# Reading the mutants of a nanobody designed against RraB

The target is the ribonuclease E inhibitor RraB from Chitinophaga, or possibly one domain of it. The site has a helical side, from Glu14 to Lys29, and a side built from strands, which includes the aromatic Tyr42, Phe44 and Trp111 and the acidic Asp74, Asp109 and Glu112.

Target sequence: MTEKEVLIKKVVNEQLENIDGIISILGKKGKTEGSELLLLFYFFSSEENKLKVLENRLLNLGFTEEDLYEDEGDFSLDIEYETRFSKKSIVDIITTVSTLCVELDVEFDGWEAEV

The binder is a 126-residue nanobody. Initially, its CDR2 loop presents arginines to acidic residues on the strands, while its CDR3 loop lies mainly against the helical side.

Starting design: QVQLVESGGGLVQAGGSLRLSCAASGRDGDRSAMGWFRQAQGKEREFVATIRWRGSRTYYTNSVKGRFTISRDDATNTVYLQMNSLKPEDTAIYYCAADDPPNFWLYFEESGYKYWGQGTQVTVSS

Structure prediction before any mutation:
């Protein structure tokens, strides 16, 4: 396993902490398998160009509603992704996003699911 | 190690205001999320508000929305909770918490935060 693959796995594990609990909560809030689910993603970097590259990559993957802004000497990117509710769909997109963040040296700040 | 020290609690009449402070110190005191939980006598500790350092995002429990404002002073690594229009139901011990929760659901859970202060009492009289 390469250094990048190790780091990607570490980021994925952190971002998916308590995923089974999250799936249970979403189910209790009325989400059923195959329902539409809106995910919100948060990123930052001290280098605006890295976020611009990430933004373009995510837009090409079908992400929407991007907002790239400066905050106290850092730059932040907020962006949305609509998917179908399933554990597999969430795990797959989190893995894709985590991989891009490691490749582009961007901090994956976190994610949430709109209910 | 992160050490959290709360201050600003006290007794206030309903409709009044208080400002809580939480100063973070120690190694790795610069956590991405800092927030407040509260525990009324005989009840479980509940989420009140949290602020994320990056992007200045704030989150509130519904019962305090519009009345409480969380903010952060980067220079002093201190988080504030401005509590306005206080109600007797706001009476509780208020705890500061800090960590780096990686997803939305962990912002509202005690398990999303490793570091805790000892608490400060807020009492709102009718």
């Amino acid at each position: 396993m390469t250094e990048k693959e190790v780091l990607i796995k570490k980021v994925v594990n952190e971002q998916l902490e308590n995923i089974d609990g999250i799936i249970s909560i979403l189910g209790k809030k009325g989400k059923t398998e195959g329902s539409e689910l809106l995910l919100l993603f948060y990123f930052f970097s001290s280098e605006e160009n890295k976020l611009k590259v990430l933004e373009n990559r995510l837009l090409n993957l079908g992400f929407t509603e991007e907002d790239l802004y400066e905050d106290e000497g850092d730059f932040s990117l907020d962006i949305e992704y609509e998917t179908r509710f399933s554990k597999k769909s969430i795990v797959d997109i989190i893995t894709t996003v985590s991989t891009l963040c490691v490749e582009l040296d961007v901090e994956f700040d976190g994610w949430e699911a709109e209910v | 190690q992160v050490q959290l020290v709360e201050s600003g609690g006290g007794l206030v009449q309903a409709g009044g205001s208080l400002r809580l402070s939480c100063a973070a110190s120690g190694r790795d005191g610069d956590r991405s999320a800092m927030g407040w939980f509260r525990q009324a006598q005989g009840k479980e500790r509940e989420f009140v508000a949290t602020i994320r350092w990056r992007g200045s995002r704030t989150y509130y429990t519904n019962s305090v929305k519009g009345r409480f404002t969380i903010s952060r002073d980067d220079a002093t690594n201190t988080v504030y909770l401005q509590m306005n229009s206080l109600k007797p139901e706001d009476t509780a011990i208020y705890y500061c918490a800090a960590d780096d929760p990686p997803n939305f659901w962990l912002y509202f859970e005690e398990s999303g935060y490793k570091y805790w202060g000892q608490g400060t009492q807020v009492t709102v009289s009718s």

All structures here are computer models, and all binding outcomes are predictions drawn from them rather than measurements. Residues are numbered sequentially along each chain, not by an antibody scheme. Every mutation is made in the binder, on the best design so far, called the incumbent, and is judged against it.

## Leu106Ile

Leu106, in CDR3, rests against the target's Glu17. What happens when it becomes its isomer, isoleucine?

Result: The predicted effect is positive, and the mutant becomes the incumbent. Ile106 packs against the target's Ile25, plausibly a better partner for a hydrocarbon side chain than glutamate. The pose also shifts: binder Arg54 gains a hydrogen bond to target Ser76, while binder Arg57 loses its salt bridge to target Asp78. The benefit may therefore extend beyond one contact.

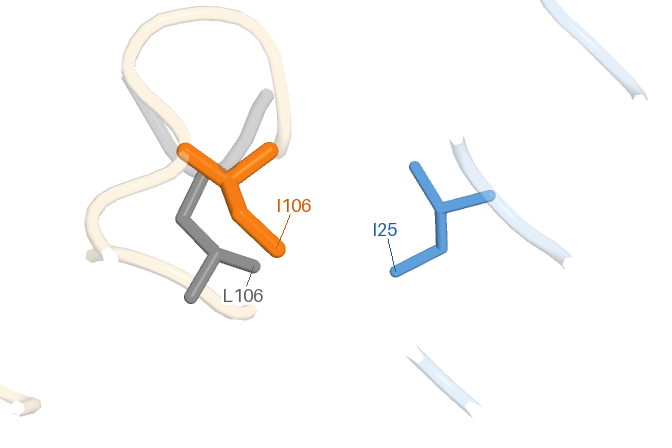
Leu106Ile near target Ile25, with the old binder laid onto the new pose; the old side chain is gray, the new one orange and target residues blue. The close-ups each come from a single predicted structure, whose polar contacts are dashed; only those that persist from model to model count as bonds in the text.

## Arg54Leu

Arg54, in CDR2, touches the target's Phe44, hydrogen-bonds to Ser76 and forms a salt bridge with Asp109. How does leucine fare here?

Result: Strongly negative is the predicted effect, and the model finds no reliable binding arrangement. Leucine offers neither charge nor side-chain hydrogen bonds, which this acidic patch probably requires.

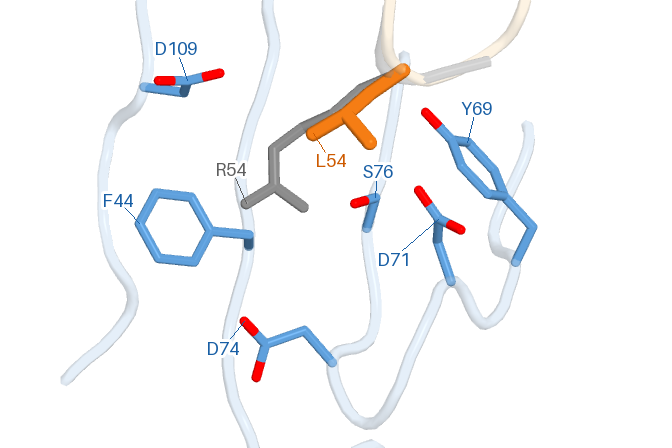
Arg54Leu, with target Phe44, Asp74, Ser76 and Asp109 among the residues shown.

## Arg54Pro

What if the same arginine, with its contacts to target Phe44, Ser76 and Asp109, becomes proline?

Result: Again the predicted effect is strongly negative, with no dependable pose. Proline may constrain the loop, but the loss of arginine's charge and reach would explain both substitutions.

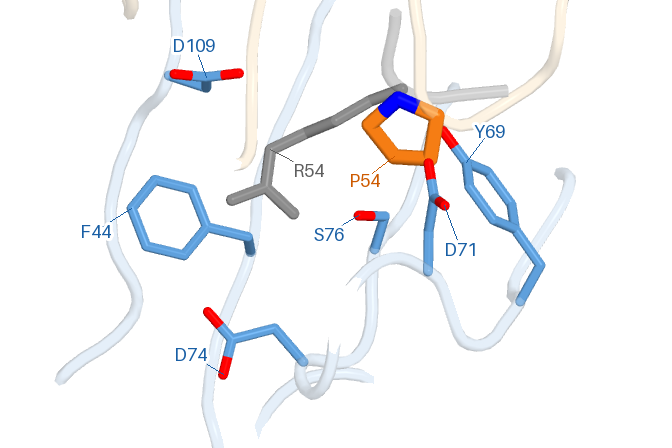
Arg54Pro laid onto the earlier design's pose, near target Phe44, Asp74, Ser76 and Asp109.

## Phe104Asp

In the incumbent, CDR3's Phe104 lies against the target's Ile22, Trp111, Glu112 and Ala113. What does aspartate do in its place?

Result: The mutation has a large negative predicted effect, and the binder's placement becomes uncertain. A likely cause is the cost of putting a negative charge among mostly nonpolar neighbors on an already acidic target.

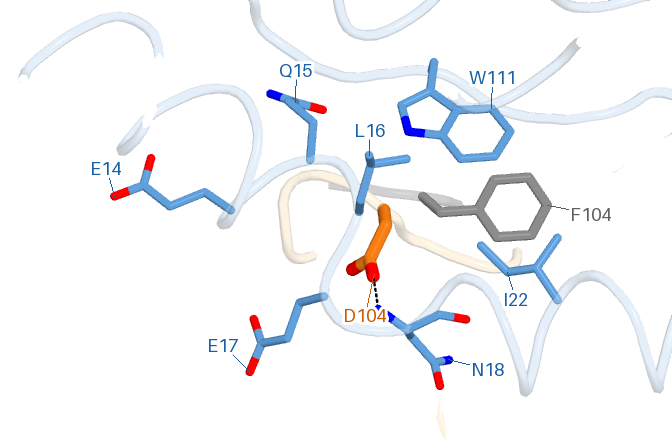
Phe104Asp, with target Glu14, Glu17, Asn18, Ile22 and Trp111 among the residues shown.

## Gly112Leu

The binder's Gly112, in CDR3, makes no consistent contact with the target. What follows from giving it a leucine side chain?

Result: This mutant takes over as incumbent, with a positive predicted effect. Leu112 reaches the target's Ile25, probably extending the hydrophobic contact with the helix. Elsewhere, a salt bridge appears between the binder's framework Arg72 and the target's Glu72, while two hydrogen bonds involving backbone atoms disappear.

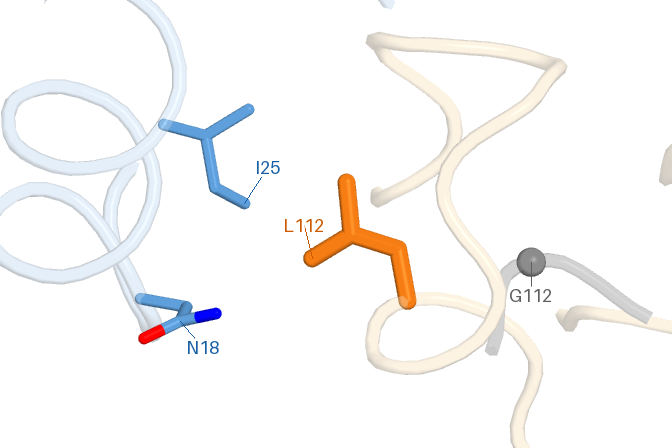
Gly112Leu beside target Asn18 and Ile25.

## Phe104Gly

By now, binder Phe104 only grazes the target's Trp111 and Glu112. What is the effect of removing its side chain?

Result: The predicted effect is positive, so Gly104 joins Ile106 and Leu112 in the incumbent. Its backbone hydrogen-bonds to the target's Asn18, which binder Leu112 now touches too. Glycine may let the loop settle closer without introducing aspartate's charge, although aspartate was tested on an earlier incumbent.

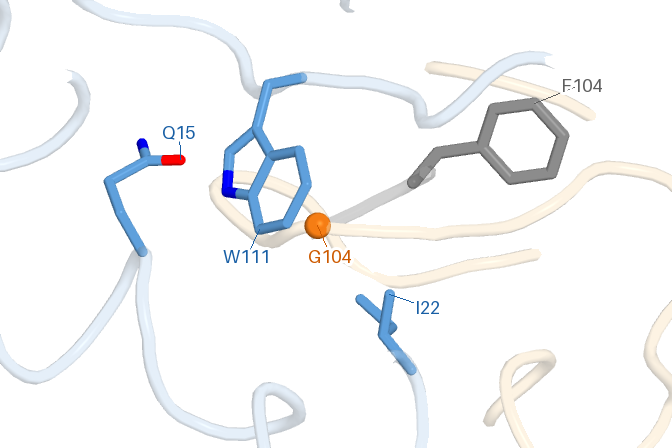
Phe104Gly, with the old binder laid onto the new pose, near target Gln15, Ile22 and Trp111.

## Trp105Ser

CDR3's Trp105 forms backbone-to-backbone hydrogen bonds with the target's Trp111 and Ala113. How does the design respond to serine here?

Result: A strongly negative effect is predicted. Ser105 keeps the bond to Trp111 but not the one to Ala113, and binder Gly104 and Leu112 both lose target Asn18. Although the bonds belong to the backbone, the large ring may help hold that backbone in position.

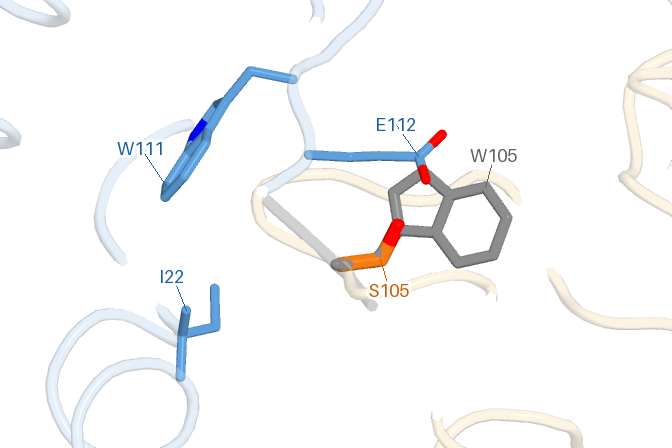
Trp105Ser near target Ile22, Trp111 and Glu112.

## Tyr107Ile

Tyr107, in CDR3, makes only glancing contact with the target's Glu112. What comes of exchanging it for isoleucine?

Result: The predicted effect is sharply negative. Ile107 brushes the same glutamate, but binder Tyr59 loses its contact there, and binder Gly104 and Leu112 separate from target Asn18. A new salt bridge from binder Glu109 to target Lys29 does not compensate. Tyrosine may support the loop's shape.

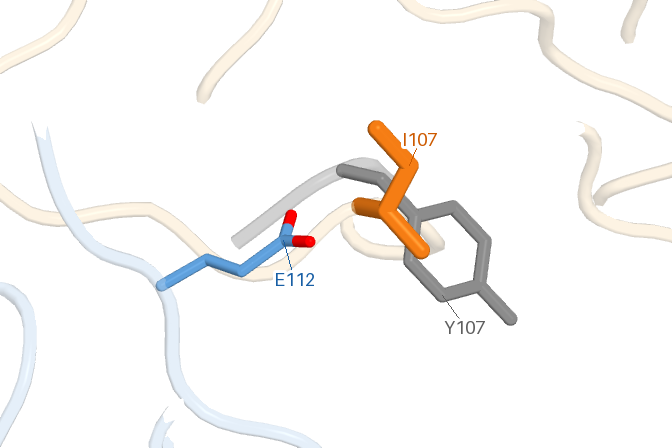
Tyr107Ile beside target Glu112.

## Tyr107Leu

Does leucine, which branches farther from the backbone, behave differently in place of Tyr107 and its light contact with target Glu112?

Result: Here too the predicted effect is strongly negative, and no convincing pose emerges. Tyrosine's sparse target contacts explain neither loss, which suggests a structural role for its ring or hydroxyl.

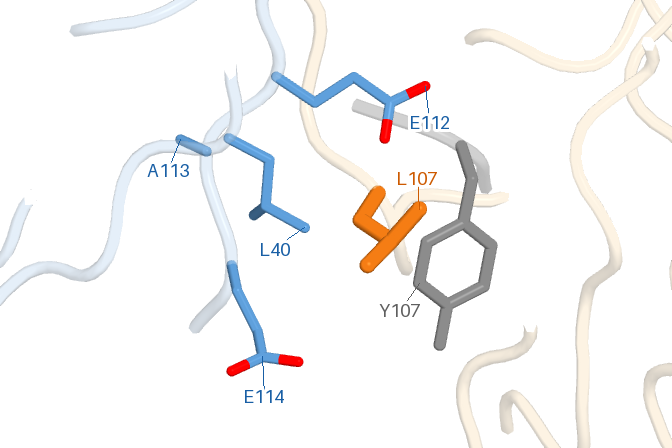
Tyr107Leu near target Leu40, Glu112, Ala113 and Glu114.

## Trp105Val

Valine is hydrophobic and common in strands. How does it do in place of Trp105, whose backbone pairs with target Trp111 and Ala113?

Result: The predicted effect is negative and large. Like serine, valine keeps only the bond to Trp111, and the salt bridge from binder Arg72 to target Glu72 also goes. Hydrophobicity alone appears insufficient.

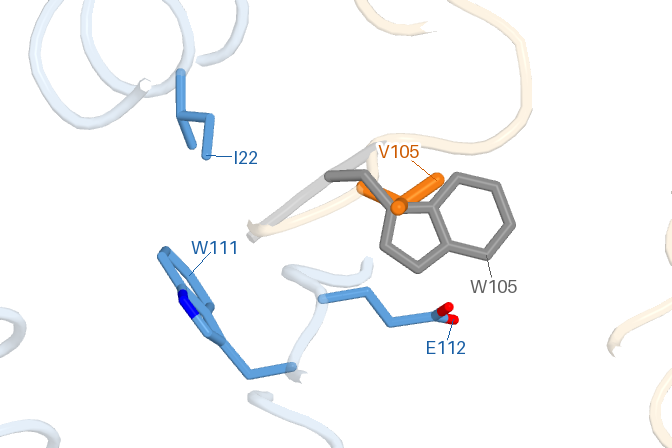
Trp105Val alongside target Ile22, Trp111 and Glu112.

## Trp105Phe

What about phenylalanine at this position, where tryptophan's backbone bonds to target Trp111 and Ala113?

Result: The predicted effect is about neutral, and the incumbent keeps tryptophan. Phe105 preserves both backbone bonds and packs against target Glu112. Taken with serine and valine, this suggests that a bulky aromatic ring supports the pairing.

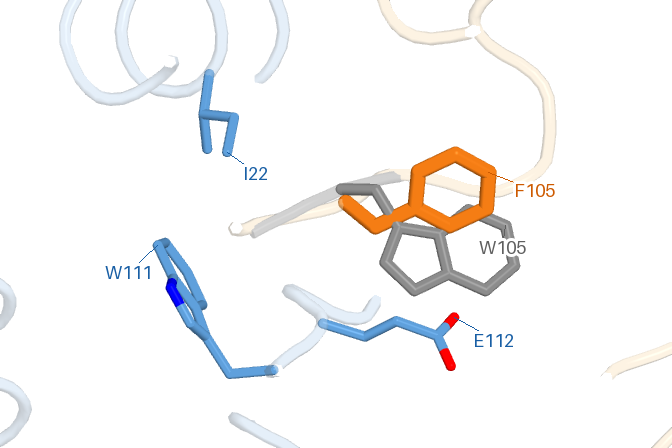
Trp105Phe with target Ile22, Trp111 and Glu112.

## Arg54Tyr

Binder Arg54 still lies against target Phe44, but its salt bridge is now with target Asp74. What happens with tyrosine, which offers a ring and a hydroxyl?

Result: The prediction is a strongly negative effect. Tyr54 merely skims the target's Tyr69 and Asp71, and binder Tyr59, Arg72 and Gly104 each lose a contact. All three replacements tried here remove the positive charge, pointing to it as the likely requirement.

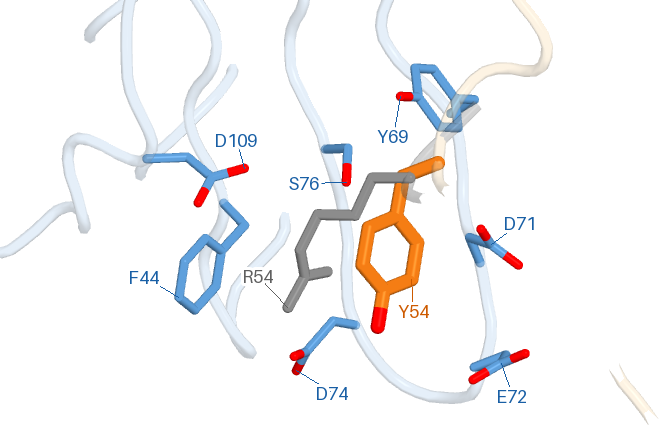
Arg54Tyr, with target Phe44, Tyr69, Asp71 and Asp74 among the residues shown.

## Ser111Tyr

The binder's Ser111, in CDR3, lightly touches the target's Ile25. What does the much larger tyrosine do?

Result: Essentially no effect is predicted, so serine stays. Tyr111 packs against target Ile25 and hydrogen-bonds to the backbone of target Gly21, but binder Leu112 loses its own contact with Ile25. The gain and loss may cancel.

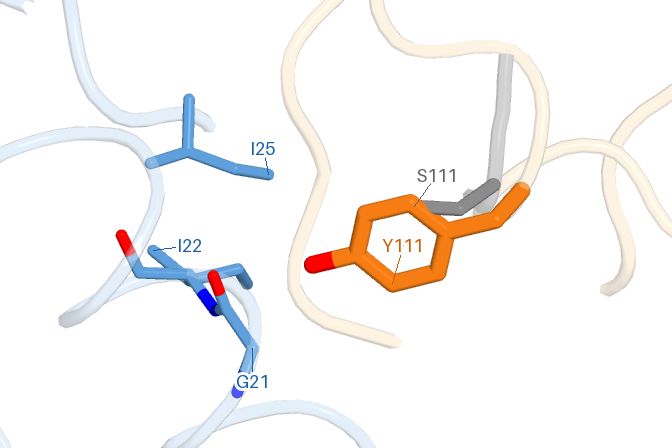
Ser111Tyr near target Gly21, Ile22 and Ile25.

## Arg52Glu

Arg52, in CDR2, rests on the target's Tyr42 and forms a salt bridge with Asp109. What does reversing its charge do?

Result: The predicted effect is heavily negative. Glu52 scarcely reaches Tyr42 and is probably repelled by Asp109. Binder Trp53 picks up contacts with both, but binder Arg54 loses target Phe44 and Asp74, so the disruption spreads along the loop.

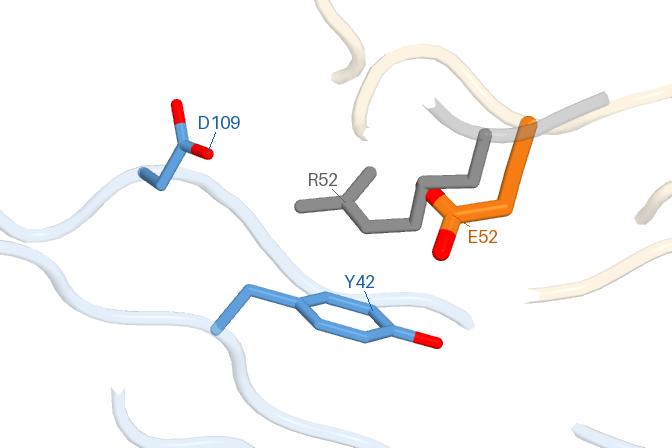
Arg52Glu beside target Tyr42 and Asp109.

## Lys114Glu

The binder's Lys114, in CDR3, forms a salt bridge with the target's Glu17. How does a charge reversal play out here?

Result: The predicted effect is roughly neutral, and lysine is retained. Binder Glu114 has no lasting contact with the target. The lost bridge may be exposed to water and worth little, with room for glutamate to turn away.

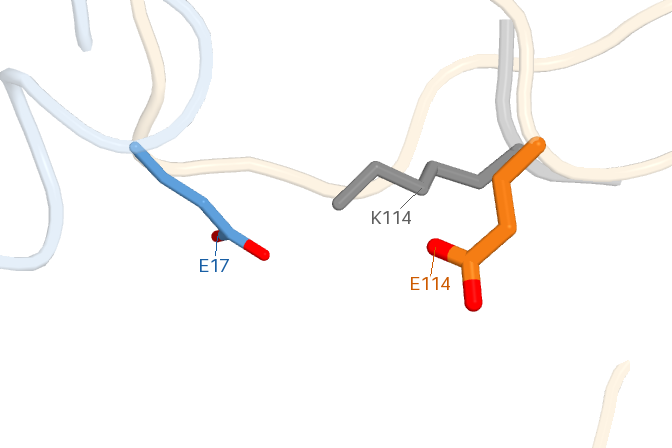
Lys114Glu near target Glu17.

## The final design

The best design carries Leu106Ile, Gly112Leu and Phe104Gly. Its predicted binding is far better than that of the starting design, and confidence in the modeled interface is moderate.

Final design: QVQLVESGGGLVQAGGSLRLSCAASGRDGDRSAMGWFRQAQGKEREFVATIRWRGSRTYYTNSVKGRFTISRDDATNTVYLQMNSLKPEDTAIYYCAADDPPNGWIYFEESLYKYWGQGTQVTVSS

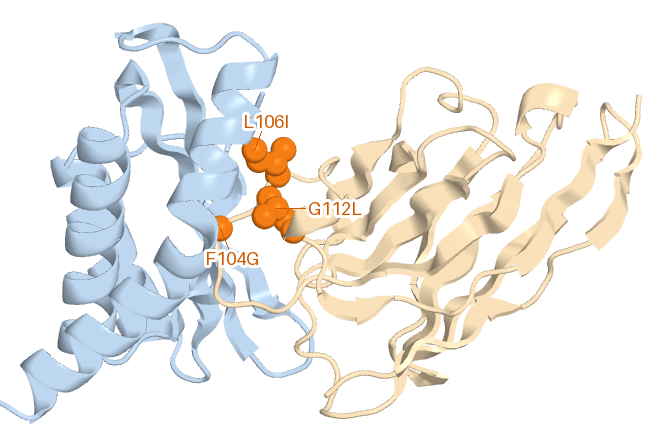
The whole final complex, with the target pale blue, the binder pale orange and the side chains that differ from the start as orange spheres.

## What the target wants

On the acidic strands, the predictions favor arginines at binder positions 52 and 54, which pair with target Asp109 and Asp74 while resting on Tyr42 and Phe44. They also favor an aromatic residue, tryptophan or phenylalanine, at binder 105, whose backbone pairs with target Trp111 and Ala113, and tyrosine at 107, probably as loop support.

Along the helix, the preference is for aliphatic side chains: binder Ile106 against target Ile22, Ile25 and Leu26, and binder Leu112 against Asn18 and Ile25. Glycine at binder 104 is favored, its backbone bonding to target Asn18. Binder positions 111 and 114 tolerate the changes tried, without predicted gain.

The predictions argue against an acidic residue at binder 52 or 104, an uncharged one at 54, a small one at 105 and an aliphatic one at 107.